Mutating a minibinder against a bacterial DUF1425 protein

An arginine stands out on one face of the target, a bacterial DUF1425 domain-containing protein, in a site that also includes acidic side chains, a leucine, a valine and a short run of serine and threonine. A helical minibinder of 89 residues was modelled against this site and mutated by a script, each variant being made from the best design so far, called the working design. None of these binders was made or tested, so all structures and binding effects are predictions.

Target sequence: MKKTLFSSSLLLLLLTAVGCYSTGHSDPRVTFIDRGLSTHINITDISTSVNSGSLLEAQVVGYNKSSKYRRFQYKVDWFDETNRLVKSTHDHWRDVSADQKSEFHINAIGPNPDARSFKLKIRK

Starting binder: NEEELEESAQFLSRRAQAVMVLRDSLKKGGGEKSPKAEELLEKLANSSPKEFASVLREMREEFKDVPEVRRAVEFELASFERRLKRAAQ

The starting binder used helices 1 and 4. Its R14, E76 and S79 surrounded that arginine, target R116. Its V21 and F75 rested on target L56 and V50, respectively, and its D24 hydrogen bonded to target T48.

The mutation S79->Y, in helix 4, was predicted to make the binder bind worse. The serine had hydrogen bonded to target R116, whereas the tyrosine lay against target E81, and binder R82 now sat near the like charge of R116. The ring was probably too bulky for this position, and the serine stayed.

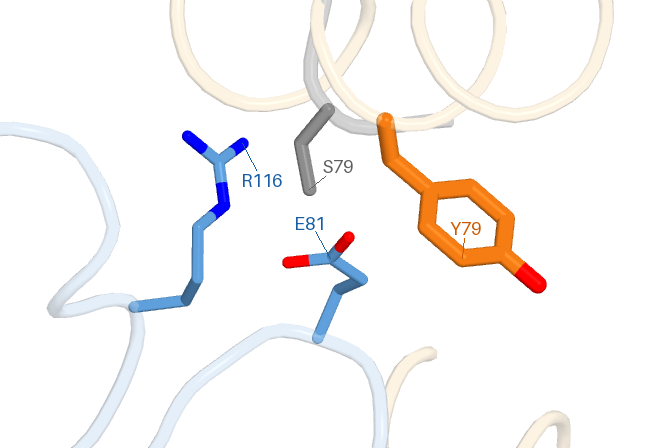
S79->Y is shown with target E81 and R116, with the old side chain in gray, the new one in orange and target residues in blue. Throughout, dashed lines are the polar contacts of just the one model drawn; only those that persist from model to model count as bonds in the text.

In the E42->W variant, the binder's predicted hold on the target was far weaker. The glutamate, in helix 2, had made no consistent target contact, and the variant could not be placed reliably on the target. The contacts therefore do not explain the loss. The mutation was discarded.

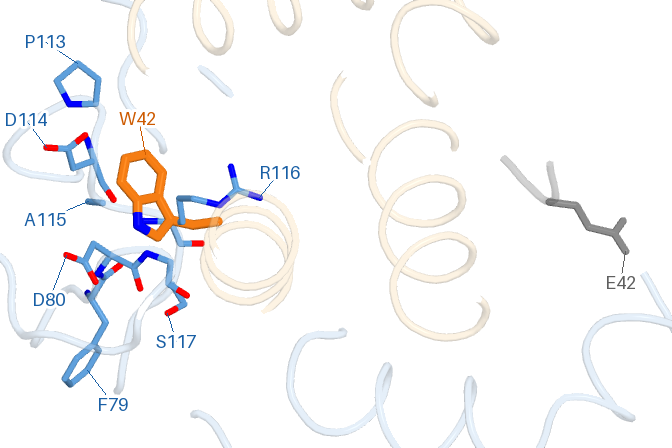
The E42->W variant is laid onto the earlier pose, with target residues including E81, D114 and R116.

The D24->T variant was assessed next, and its computed binding was weaker than that of the working design. From helix 1, the aspartate had hydrogen bonded to both the backbone and the side chain of target T48. Threonine kept only the backbone bond, and binder V21 lost contact with target L56. A carboxylate can accept hydrogen bonds through both oxygens, which may explain its advantage. D24 was retained.

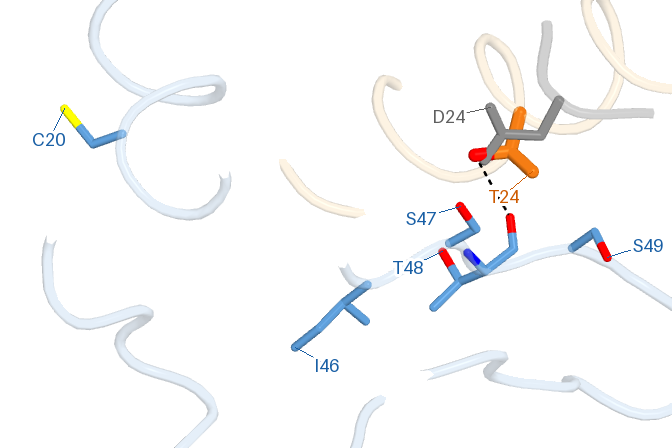
D24->T is shown with target residues including S47, T48 and S49.

Introducing V21->I in helix 1 improved predicted binding. Both side chains rested on target L56, but isoleucine has an extra carbon and probably filled the space beside the leucine more completely. The backbone of binder R14 also gained a hydrogen bond to target R116. This variant became the working design.

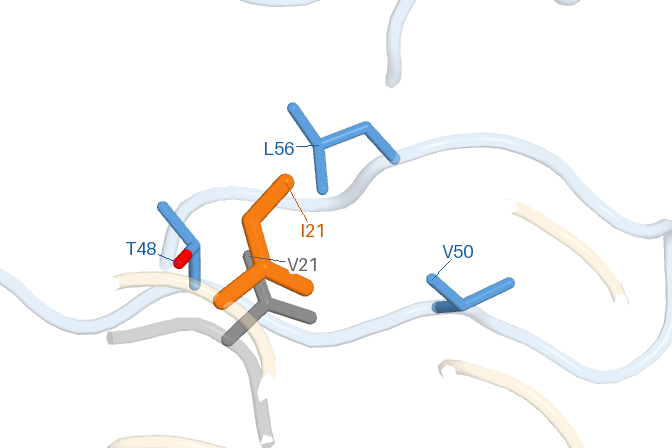
V21->I is shown with target T48, V50 and L56.

With I21->T, the binder's modelled hold was weaker. Threonine gave up the contact with target L56 and hydrogen bonded to target T48. Binder F75 gained packing, while binder R14 lost its salt bridge to target E81 and its backbone bond to target R116. A small polar group was apparently a poor substitute for hydrocarbon beside the leucine, and I21 remained.

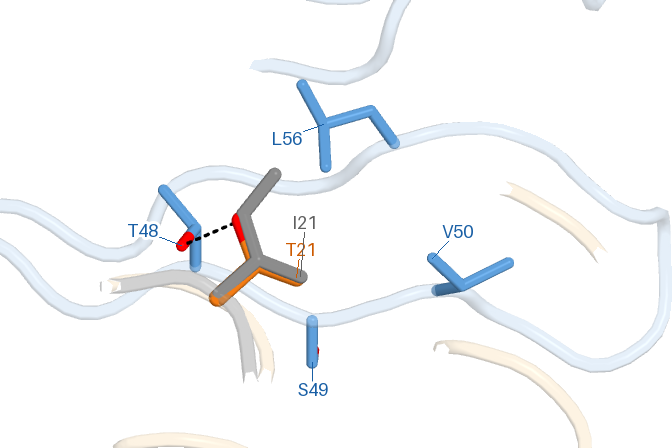
I21->T is shown with target T48, S49, V50 and L56, the old binder laid onto the new pose.

For the Q17->P variant, predicted binding fell below that of the working design. The glutamine had only grazed target R116 and S117, and proline merely brushed R116, but nearby binder R14 stopped packing against that arginine. Proline lacks the backbone amide hydrogen that a helix normally uses, so it may have distorted helix 1. It was not kept.

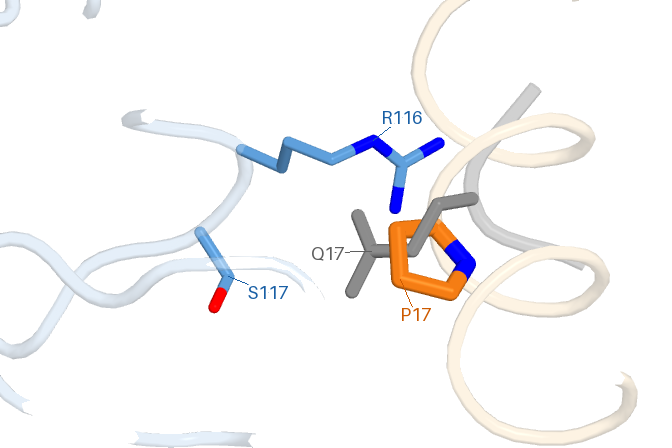
Q17->P is shown with target R116 and S117.

The mutation K28->N made little difference to predicted binding. The lysine, in helix 1, had lain against target S49 and hydrogen bonded to it and to target Q59. Asparagine bonded instead to target S47 and the backbone of T48. One set of polar contacts seems to have compensated for the other, and the working design kept its lysine.

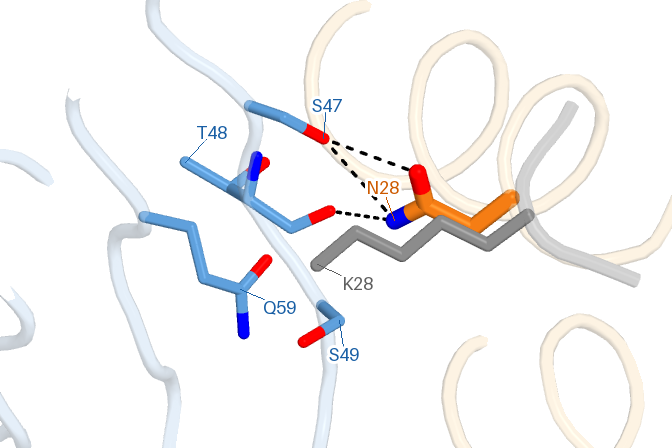
K28->N is shown with target S47, T48, S49 and Q59.

In the G29->A variant, the computed hold was essentially unchanged. Alanine generally suits a helix better than glycine, but neither residue made a lasting target contact from this part of helix 1, which is consistent with the neutral result. G29 stayed.

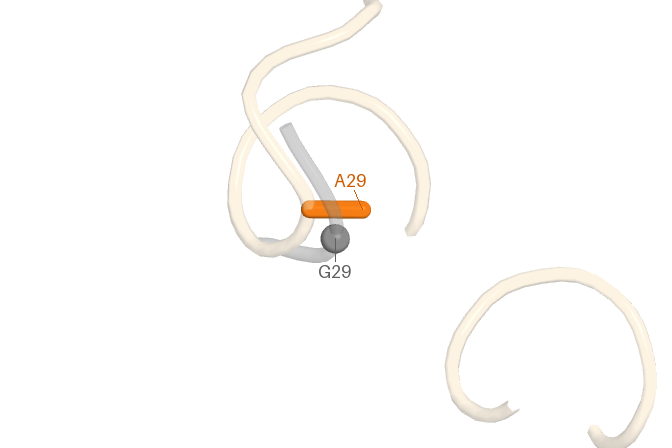
G29->A is shown with the old binder laid onto the new pose and no target residue near enough to draw.

The R83->L variant had stronger predicted binding than the working design. The arginine, in helix 4, had packed against target E81 and formed a salt bridge with it, and leucine kept only the packing. Binder R14 exchanged its own salt bridge to E81 for a hydrogen bond to that residue's backbone and lost its backbone bond to target R116. Meanwhile, binder F75 settled against target L56 and R116. The added packing may have outweighed the lost charge pairs, which often contribute little when exposed to water. The working design now carried V21->I + R83->L.

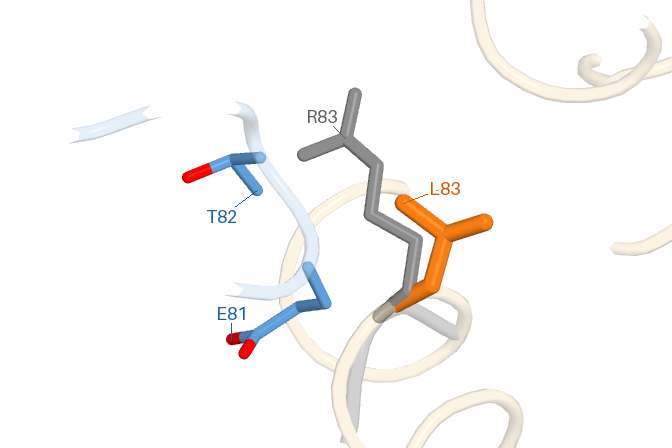
R83->L is shown with target E81 and T82, the old binder laid onto the new pose.

Applied to this new working design, S79->Y made predicted binding far worse. Tyrosine replaced the hydrogen bond to target R116 with packing against target E81 and R116. The binder shifted, and its R14 lost its packing on both residues and its bond to the E81 backbone. The ring again seemed to crowd this part of the interface, and it was rejected.

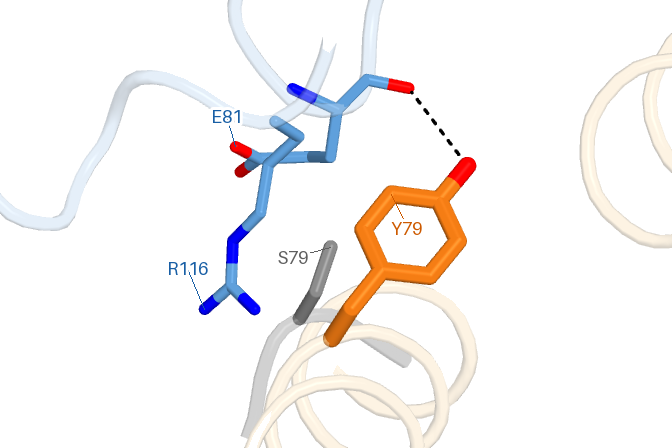
S79->Y is shown in the L83 binder with target E81 and R116.

With K27->R, the binder's expected hold stayed about the same. The exchange preserved a positive charge in helix 1, and neither side chain engaged the target consistently, so there was presumably little to gain or lose. The lysine was retained.

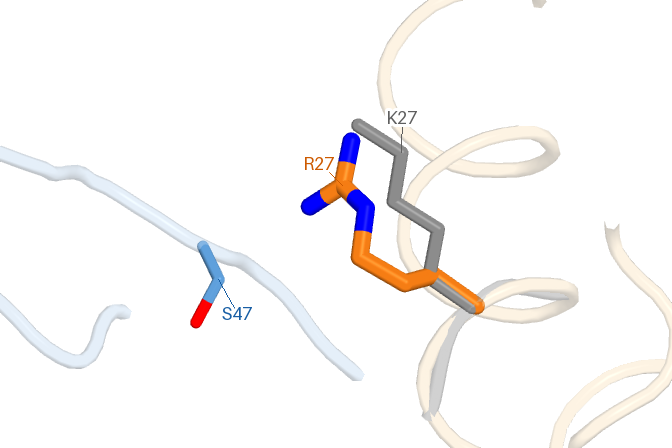
K27->R is shown with target S47, the old binder laid onto the new pose.

For the E42->D variant, modelled binding was on par with that of the working design. Neither acid held a persistent target contact. Set beside the tryptophan result, this suggests that the position tolerated a shorter acid much better than a large aromatic group, although the contacts do not show why. E42 remained.

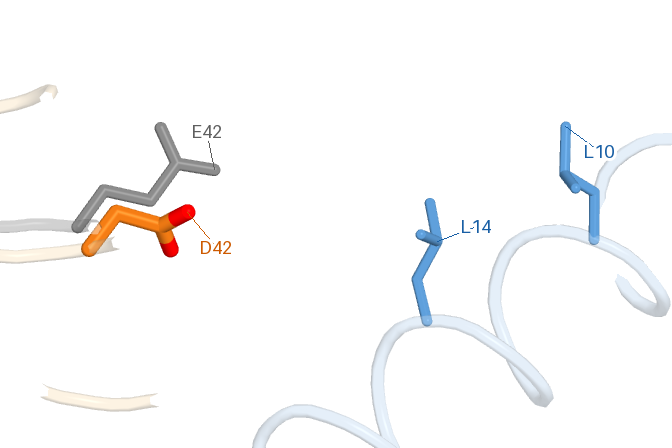
E42->D is shown with target L10 and L14.

The mutation E76->N, in helix 4, was predicted to worsen binding. Glutamate had formed a salt bridge with target R116, whereas the shorter, neutral asparagine found no regular partner. The binder moved on the target, and its R14 and Q17 rearranged their contacts around R116. The charge pair probably helped to position the binder, and E76 was kept.

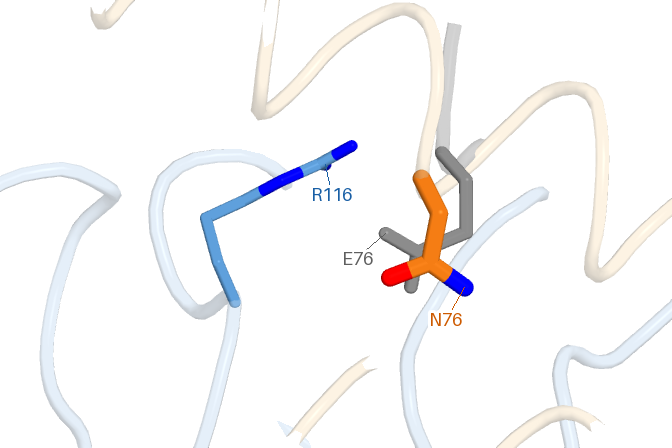
E76->N is shown with target R116.

In the I21->R variant, the predicted hold was weaker. Arginine left target L56 and hydrogen bonded to the backbone of target R116, while binder R14 lost its packing and binder Q17 its hydrogen bond with that residue. As with threonine, a new polar bond apparently could not replace nonpolar contact with the leucine. The isoleucine stayed.

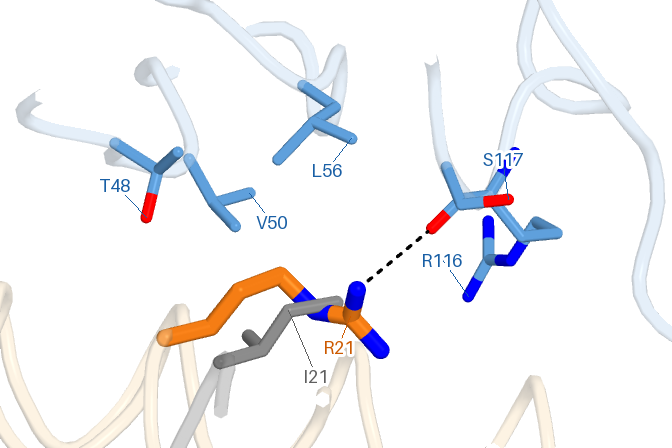
I21->R is shown with target T48, V50, L56, R116 and S117.

The R14->F variant showed stronger computed binding than the working design. The arginine, in helix 1, had lain against target E81 and R116, bringing like charges together. Phenylalanine covered the same residues without a charge, and its backbone hydrogen bonded to R116. Binder Q17 now packed against target R116 and S117 and moved its hydrogen bond to the R116 backbone.

Relief of repulsion, together with the general tendency of aromatic rings to associate with arginine, plausibly explains the gain. It came despite the loss of the hydrogen bonds from binder R14 to the target E81 backbone and from binder S79 to target R116. The mutation joined the working design.

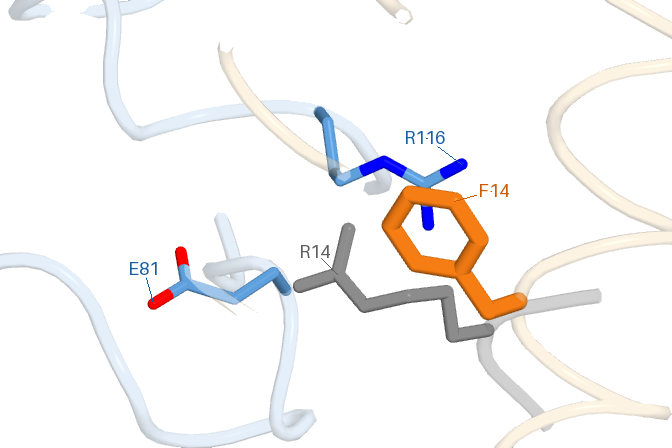
R14->F is shown with target E81 and R116.

Introducing Q17->D left predicted binding about where it was. Aspartate formed a salt bridge with target R116 but gave up the glutamine's bond to that residue's backbone and its packing against target R116 and S117. The gain and the losses seem to have balanced, and the mutation was not adopted.

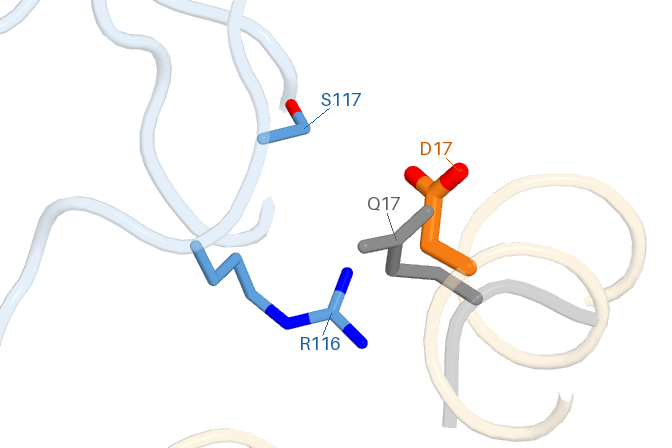
Q17->D is shown with target R116 and S117.

In the Q17->N variant, the modelled hold was also about the same. The shorter amide preserved the backbone hydrogen bond and the packing at target R116, losing the contact with target S117, which presumably mattered little. Q17 was retained.

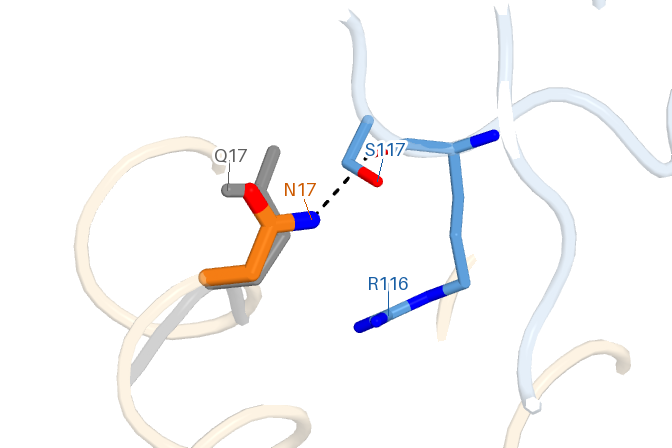
Q17->N is shown with target R116 and S117.

The best design overall carried R14->F + V21->I + R83->L. Its predicted binding was far better than that of the starting binder, and its interface was modelled with confidence.

Final binder: NEEELEESAQFLSFRAQAVMILRDSLKKGGGEKSPKAEELLEKLANSSPKEFASVLREMREEFKDVPEVRRAVEFELASFERLLKRAAQ

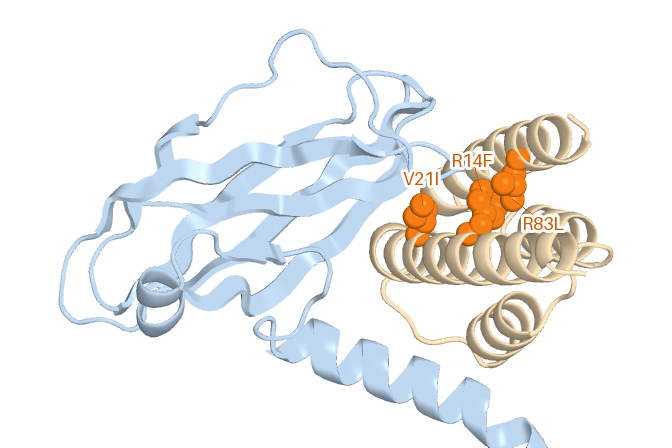
The whole final complex is shown with the target in pale blue, the binder in pale orange and the side chains from R14->F + V21->I + R83->L as orange spheres.

The predictions favored a binder that met target R116 with an aromatic ring at position 14 and an acid at 76, with a small serine at 79. Binder position 17 accepted glutamine, asparagine or aspartate. Target L56 was best matched by a nonpolar isoleucine at 21, target T48 by aspartate at 24, and target E81 by leucine rather than arginine at 83. Binder F75 packed broadly across target V50, L56 and R116, binder R71 bonded to the backbone of V50, and binder R82 and R86 paired with the target's acids, although no variant tested these positions.

The changes to avoid, by the same predictions, were bulky rings at binder positions 79 and 42, proline at 17, a polar or charged side chain at 21, a positive charge at 14, and removal of the acid at 24 or 76.